User: How can a small helical binder cover a patch where exposed aromatic rings lie between acidic and basic side chains? The target is ribonuclease H from the Rhizobium/Agrobacterium group.

Target sequence: MNLRVVNLATEIPDLDEARQQALNPEPGRMDIYVDGSYDAGSGKGGWAFVAMSAEETLATGSGRFDGATNNALELVAALEAAKWASDQAKSYAITIWSDSAYVVEGSNYWLPIWKNNGWRRYNPNPRARNRGIPDQDLWKLLDRQLLENKLLTIAWCKGHQGNIGNELADQLAAAVYRR

Starting binder: MEGLSYKEQFKILSEEFFKLEVEEDEKEWYEFEKEEVEGLYKKYIEPGESDEKQLKLAVEALQNIIKMLRNK

Modelled complex:
Amino acid sequence: MNLRVVNLATEIPDLDEARQQALNPEPGRMDIYVDGSYDAGSGKGGWAFVAMSAEETLATGSGRFDGATNNALELVAALEAAKWASDQAKSYAITIWSDSAYVVEGSNYWLPIWKNNGWRRYNPNPRARNRGIPDQDLWKLLDRQLLENKLLTIAWCKGHQGNIGNELADQLAAAVYRR
Amino acid sequence: MEGLSYKEQFKILSEEFFKLEVEEDEKEWYEFEKEEVEGLYKKYIEPGESDEKQLKLAVEALQNIIKMLRNK
């Protein structure tokens, strides 16, 4: 931690430093890896998250979600990770790592645009079928978690690069439906 | 992109994006992004509406999309 004071008038180092830390503490950090797994042939699917600190697994979550798409499963994994973070680790600065461009692009860029437009896609043809935002209910739930916890960040990690958390999340997501 | 408005940047990036070829495992994601980009293109480029905050977000989304597709 690097506390910057422009001018220290005294040489009582522990008192001033302790006071600054108490007034502006840095949060601990945690990484949560998420993944979805979908078998198009059977329609079975699963999602998982793995919460880690310094290579130690602190918690996992997983669940089954049949009849979904791969995108929906990836989004559910991020949502459940965000819910866990808000319930169990709210004081931490948390990065949720997803290998899904859908989740990362949606959460970082499309959410603010959809919200500004009343959760509607633009449709210039008044007679055209209204095509809603895919997975809109899930996106609204994720948005709520992000608004309620400003220490959450969603970021992209490239899959299959030997990342232990990503690999474990992948294994857990598949395991829930392979029985 | 120096000196260009967000509207001009969005037009250039979206037109580049529409021409990209993608792999089979990227098609579902690409089609999702394309539908979002096409809607905004029709809203802001064709009829002359403008919303600088929304166009900035759309530019940033496209920059990241193109980066991901080129660096996979």
């Amino acid at each position: 931690m690097n506390l910057r004071v422009v001018n220290l008038a005294t040489e009582i180092p522990d008192l001033d430093e302790a006071r600054q830390q108490a007034l502006n503490p840095e949060p601990g950090r945690m990484d949560i890896y998420v993944d979805g797994s979908y078998d198009a042939g059977s329609g079975k699917g699963g999602w998982a998250f793995v919460a880690m600190s310094a290579e130690e697994t602190l918690a996992t979550g997983s669940g089954r979600f049949d009849g979904a798409t791969n995108n929906a499963l990836e989004l559910v994994a991020a949502l459940e990770a965000a819910k866990w973070a808000s319930d169990q680790a709210k004081s931490y600065a948390i990065t949720i790592w997803s290998d899904s461009a859908y989740v990362v692009e949606g959460s970082n860029y499309w959410l603010p645009i959809w919200k500004n437009n009343g959760w509607r896609r633009y449709n210039p043809n008044p007679r055209a079928r209204n095509r809603g935002i895919p997975d809109q209910d899930l996106w609204k739930l994720l948005d709520r978690q992000l608004l309620e916890n400003k220490l959450l960040t969603i970021a992209w990690c490239k899959g299959h690069q030997g990342n232990i958390g990503n690999e474990l999340a992948d294994q857990l997501a598949a395991a829930v439906y392979r029985r | 992109m120096e000196g260009l408005s967000y509207k001009e940047q969005f037009k250039i990036l979206s037109e580049e994006f529409f021409k990209l070829e993608v792999e089979e495992d990227e098609k579902e994601w690409y089609e999702f992004e394309k539908e979002e980009v096409e809607g905004l293109y029709k809203k802001y480029i064709e009829p002359g509406e403008s919303d600088e905050k929304q166009l900035k977000l759309a530019v940033e989304a496209l920059q990241n999309i193109i980066k991901m597709l080129r660096n996979k």

Reply: It has to shield nonpolar surface while leaving nearby charges a partner or access to water. The starting binder, our first template, approaches with its second and third helices. Every structure and effect discussed here is a prediction, with no binding measurements behind it.

User: What does the replacement Ala58Phe do in the binder's third helix?

Reply: The modelled interaction gets much stronger. Alanine only grazes target Ile113, whereas phenylalanine lies against target Trp110, Ile113 and Tyr122, probably filling a nonpolar hollow. The binder also shifts, bringing its Trp29 against target Trp110 and Trp114. This mutant becomes the template.

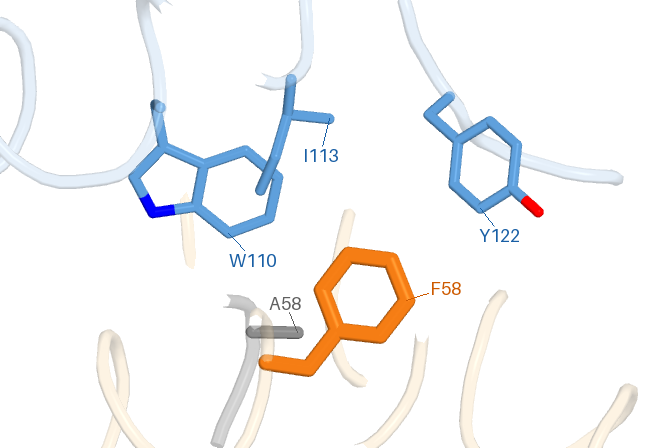
Binder replacement Ala58Phe, with the old side chain gray, the new one orange, and target Trp110, Ile113 and Tyr122 blue. These views use one predicted model apiece and draw its polar contacts as dashes; a bond that most other predictions lack is treated as absent in the text.

User: And Phe32Glu, in the second helix?

Reply: The predicted effect is strongly negative. The binder's phenylalanine rests on target Trp114, Arg121 and Pro134, and with glutamate no reliable arrangement of the complex emerges. A carboxylate presumably cannot stand in for that ring, even near an arginine.

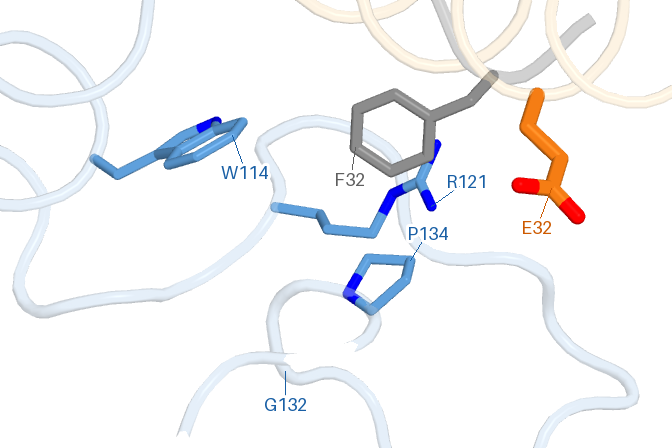
Phe32Glu beside target Trp114, Arg121 and Pro134.

User: What about Glu36Lys with Lys43Tyr, along the same helix?

Reply: Together they make the modelled interaction much weaker, leaving the binder's placement uncertain. In the template, binder Glu36 forms a salt bridge with target Arg121 and a hydrogen bond with target Asn123, while binder Lys43 touches target Pro124. Putting lysine near arginine is a plausible cause, but the two replacements are not separated.

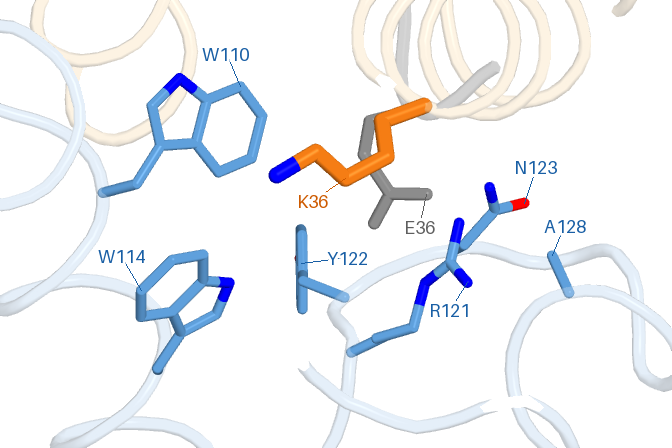
Glu36Lys laid onto the template's pose, with target Trp110, Arg121 and Asn123.

User: How does Glu36Thr fare alone?

Reply: It has a large negative predicted effect. Threonine touches target Trp110 and Tyr122 but gives up the links to target Arg121 and Asn123. This suggests that glutamate's charge and reach matter, and the template keeps it.

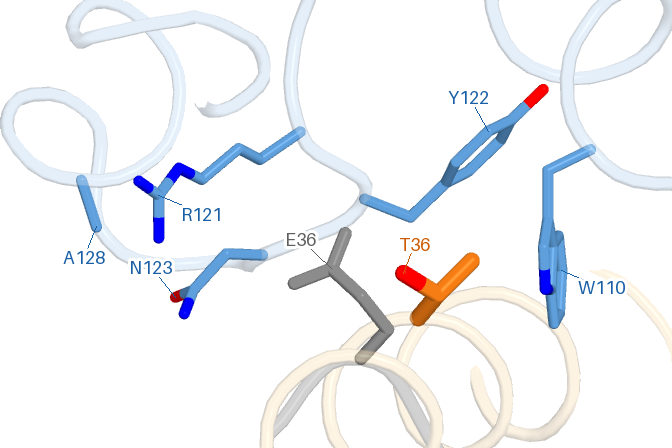
Glu36Thr among target Trp110, Arg121, Tyr122 and Asn123.

User: What happens with Lys43His?

Reply: The modelled interaction is essentially unchanged. The binder's lysine leans on target Pro124, while histidine finds no lasting partner, so that contact seems to contribute little. The template stays as it is.

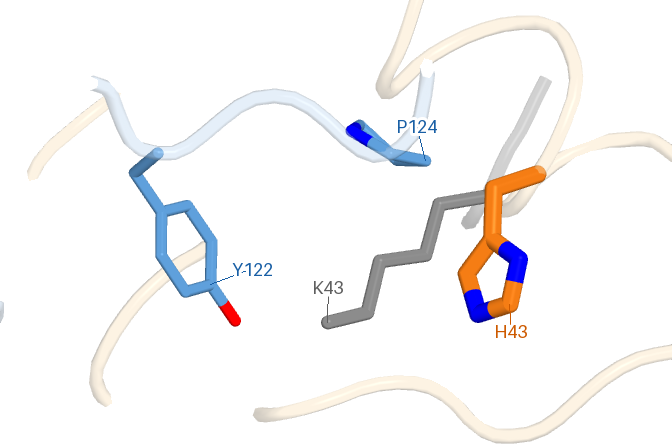
Lys43His near target Tyr122 and Pro124.

User: Phe58Tyr adds a hydroxyl to the ring. What follows?

Reply: A much weaker modelled interaction. Tyrosine still meets target Trp110 and Ile113 and adds a hydrogen bond to target Asn117, but it loses target Tyr122. Binder Phe32 also leaves target Trp114. Accommodating the hydroxyl may disturb more packing than the new bond repays.

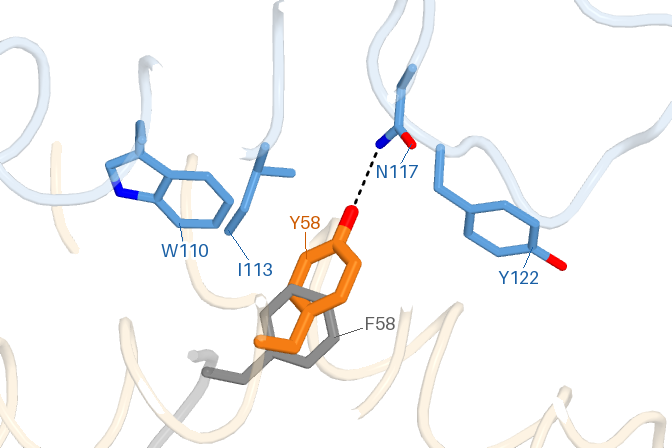
Phe58Tyr with target Trp110, Ile113, Asn117 and Tyr122.

User: And Leu40Tyr combined with Phe58Val?

Reply: The predicted effect is negative, and large. Binder position 40, on the second helix, touches target Tyr122 with either side chain. Valine at 58 only brushes target Ile113, losing target Trp110 and Tyr122. That lost packing may be responsible, though the new tyrosine could share the blame.

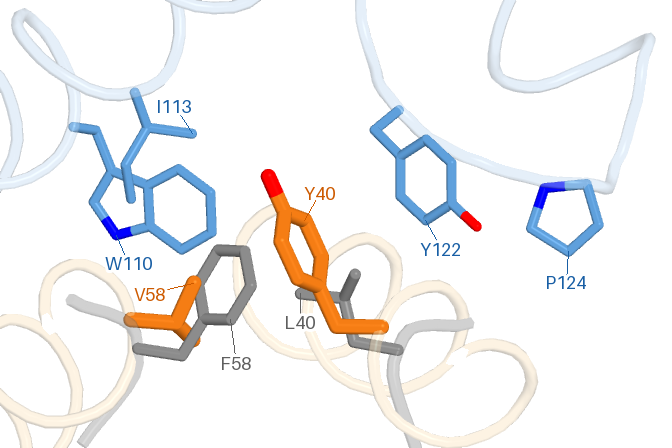
Leu40Tyr and Phe58Val facing target Trp110, Ile113 and Tyr122.

User: What does Phe58Met do?

Reply: It makes the modelled interaction much weaker. Of the ring's three partners on the target, methionine retains only Ile113. Being nonpolar is apparently insufficient here, and the template keeps phenylalanine.

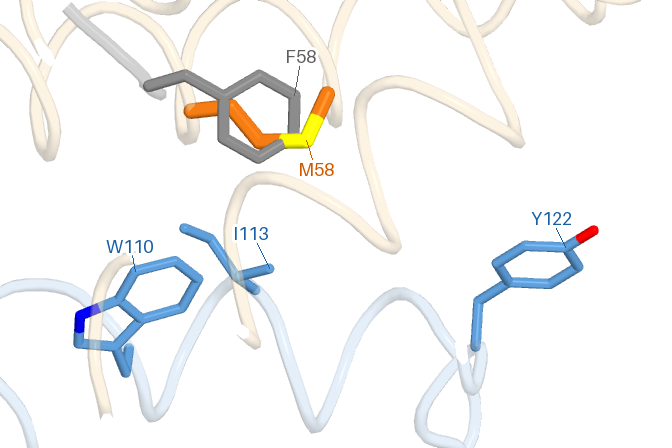
Phe58Met beside target Trp110, Ile113 and Tyr122.

User: How about Glu23Asp with Glu33Gln?

Reply: The predicted effect is positive, and both replacements enter the template. Binder position 23 lies in a loop, without a persistent target contact before or after. On the second helix, binder Glu33 sits close to target Glu105, a like charge. Glutamine removes that pairing and preserves the hydrogen bond to target Trp110. Relief of repulsion is the likely explanation, although neither replacement is tested alone.

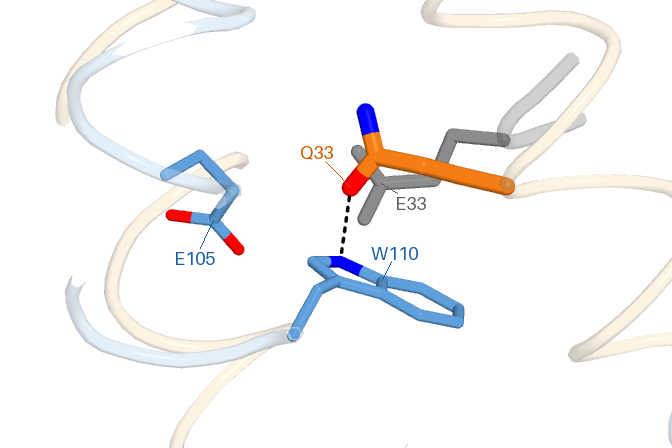
Glu33Gln with target Glu105 and Trp110.

User: What comes of Trp29Tyr plus Glu36Asp, both in the second helix?

Reply: The modelled interaction gets weaker. Tyrosine retains target Ala101, Tyr102 and Glu105 but misses Gly106, Trp110 and Trp114, which tryptophan also reaches. Aspartate preserves the salt bridge to target Arg121 but loses target Trp110 and the bond to Asn123. Both smaller side chains seem to fall short, and either could account for the decline.

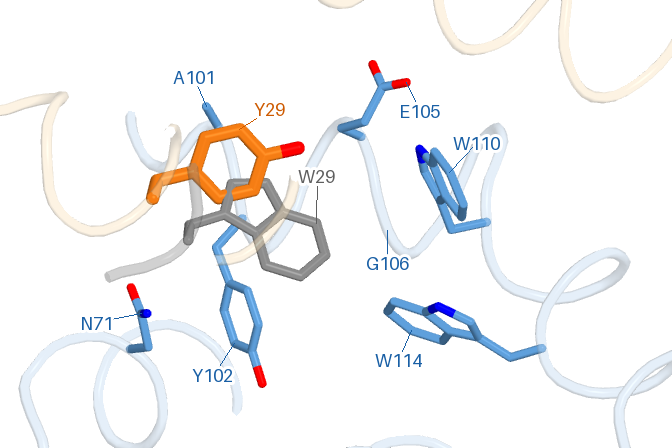
Trp29Tyr among target Ala101, Tyr102, Glu105, Gly106, Trp110 and Trp114.

User: What if Leu40Phe accompanies Phe58Val?

Reply: The predicted effect is roughly neutral, so the template stands. Valine again contacts only target Ile113, and binder position 40 stays on target Tyr122. Elsewhere, binder Tyr44 meets that same tyrosine, and binder Gln54 bonds to the backbone of target Ile113. These gains may compensate, so the ring at 58 is not indispensable in every setting. Both the template and residue 40 differ from the earlier valine mutant, leaving the cause of the contrast open.

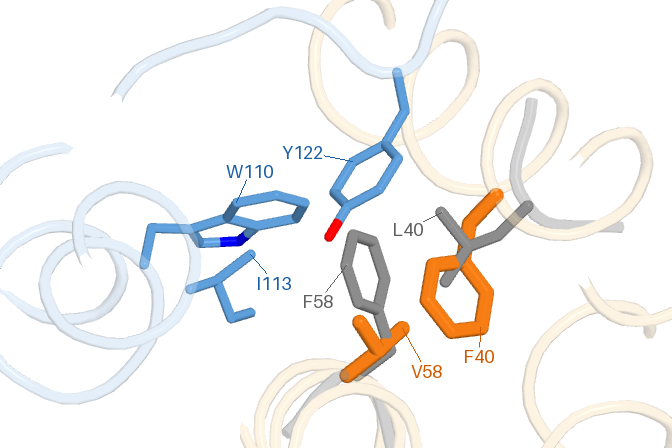
Phe58Val and Leu40Phe with target Trp110, Ile113 and Tyr122.

User: And Leu55Ala with Asn64Arg, in the third helix?

Reply: This pair leaves the modelled interaction much weaker. Arginine stays against target Tyr109 but loses asparagine's hydrogen bond to target Glu105, with no salt bridge in return. Binder position 55 has no regular target contact either way, though trimming leucine could loosen the binder's own fold.

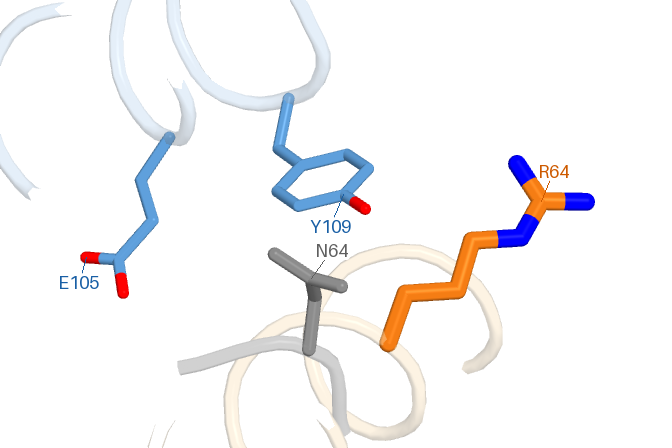
Asn64Arg near target Glu105 and Tyr109.

User: What does the charge reversal Glu28Lys do?

Reply: Its predicted effect is negative. This glutamate on the binder's second helix only skims target Asn71, and lysine has no settled partner. So small a contact change does not readily explain the result.

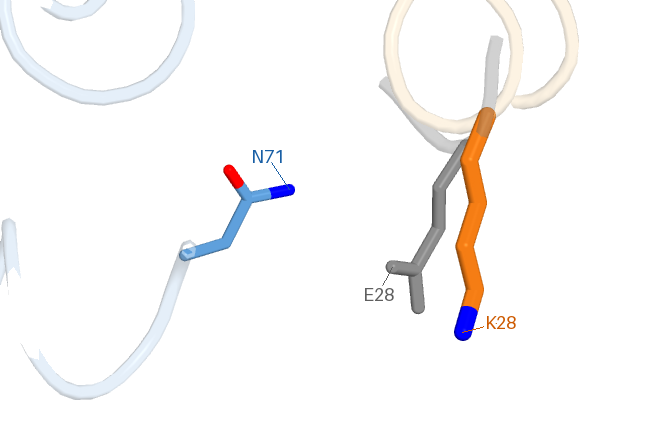
Glu28Lys beside target Asn71.

User: How do Glu28Asp and Asn64Lys behave together?

Reply: The modelled interaction gets weaker, and neither is kept. Aspartate loses the faint contact with target Asn71. Lysine, like arginine, lies on target Tyr109 without bonding to target Glu105. A nearby opposite charge evidently does not ensure a salt bridge, though either replacement could cause the loss.

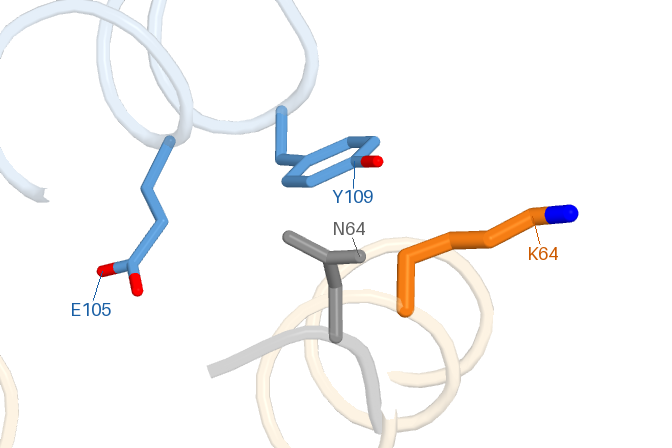
Asn64Lys with target Glu105 and Tyr109.

User: What about Leu40Val with Leu69Gln?

Reply: The modelled interaction gets stronger, and this mutant becomes the template. Valine maintains the contact with target Tyr122. Near the end of the third helix, binder Leu69 has no stable target partner, whereas glutamine hydrogen-bonds to target Glu105. Binder Trp29 and Gln33 gain bonds to that glutamate too. This cluster of neutral donors may explain the gain, but valine's share is unknown.

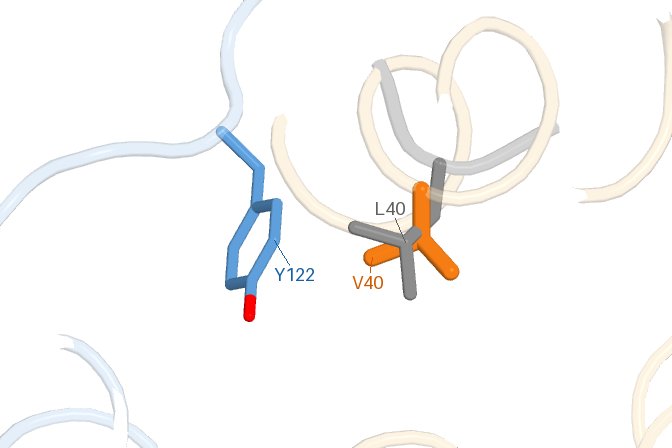
Leu40Val next to target Tyr122.

User: What is the effect of Glu36Trp?

Reply: It is predicted to be negative. Tryptophan adds packing against target Ile113 and Trp114, but forfeits the salt bridge to target Arg121 and the hydrogen bonds to the target backbone at Tyr122 and Asn123. Wider coverage seems not to make up for those polar links, so glutamate stays.

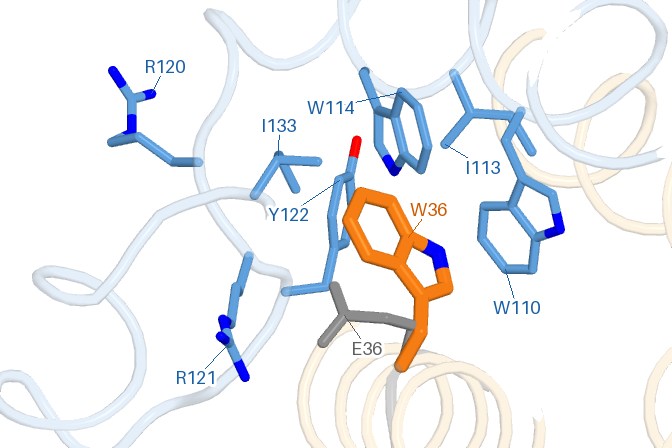
Glu36Trp among target Trp110, Ile113, Trp114, Arg121 and Tyr122.

User: And Leu57Lys with Gln69Ile, in the third helix?

Reply: The predicted effect is strongly negative. Binder Leu57 covers target Pro112, Ile113 and Asn116, of which lysine retains only Ile113. Isoleucine at 69 cannot supply the hydrogen bond to target Glu105, and binder Trp29 loses its bond there as well. Both the lost packing and the lost bonds may contribute.

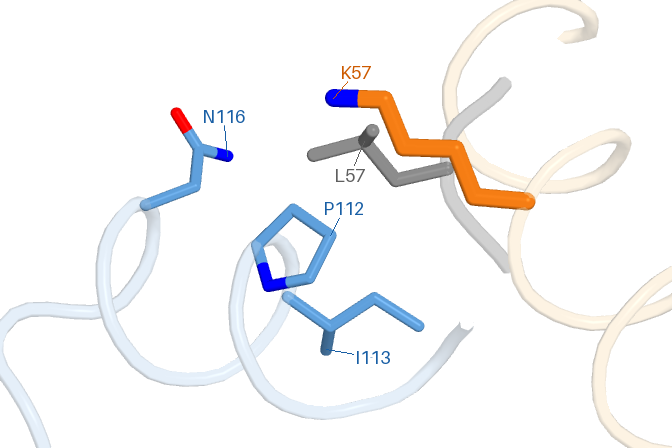
Leu57Lys with target Pro112, Ile113 and Asn116.

User: Which design comes out best overall?

Reply: The one carrying Ala58Phe, Glu23Asp, Glu33Gln, Leu40Val and Leu69Gln. Its modelled interaction is much stronger than the starting binder's, and its interface is predicted with confidence.

Final binder: MEGLSYKEQFKILSEEFFKLEVDEDEKEWYEFQKEEVEGVYKKYIEPGESDEKQLKLFVEALQNIIKMQRNK

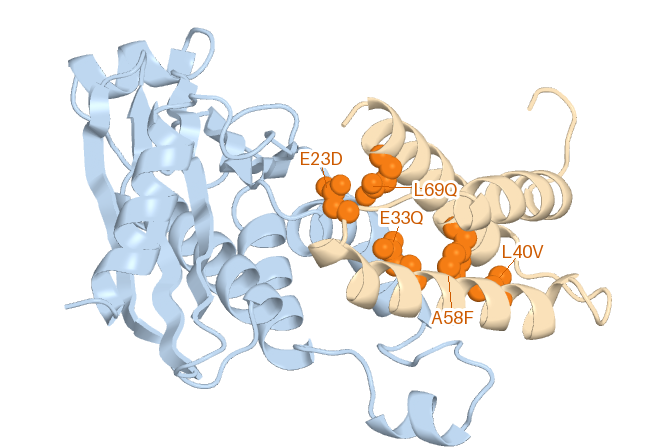
The whole final complex, with the target pale blue, the binder pale orange, and side chains that differ from the start as orange spheres.

User: So what does this target want from a binder?

Reply: The predictions favor aromatic side chains over its nonpolar patch. Binder Phe58 spans target Trp110, Ile113 and Tyr122, binder Phe32 covers target Trp114 and Pro134, and binder Trp29 stretches from target Ala101 to Trp114. Nonpolar residues at binder positions 40 and 57 flank them, although the evidence for 29, 40 and 57 comes from paired replacements.

The target's charges appear to need different treatment. Target Arg121 and the adjoining loop backbone suit a glutamate at binder position 36. Target Glu105 suits neutral hydrogen-bond donors, supplied by binder Trp29, Gln33 and Gln69.

The predictions disfavor glutamate at binder position 32, threonine or tryptophan at 36, tyrosine or methionine at 58, and lysine at 28. With less certainty, because those replacements come in pairs, they also argue against an acid at 33 and positive charges at 36, 57 and 64.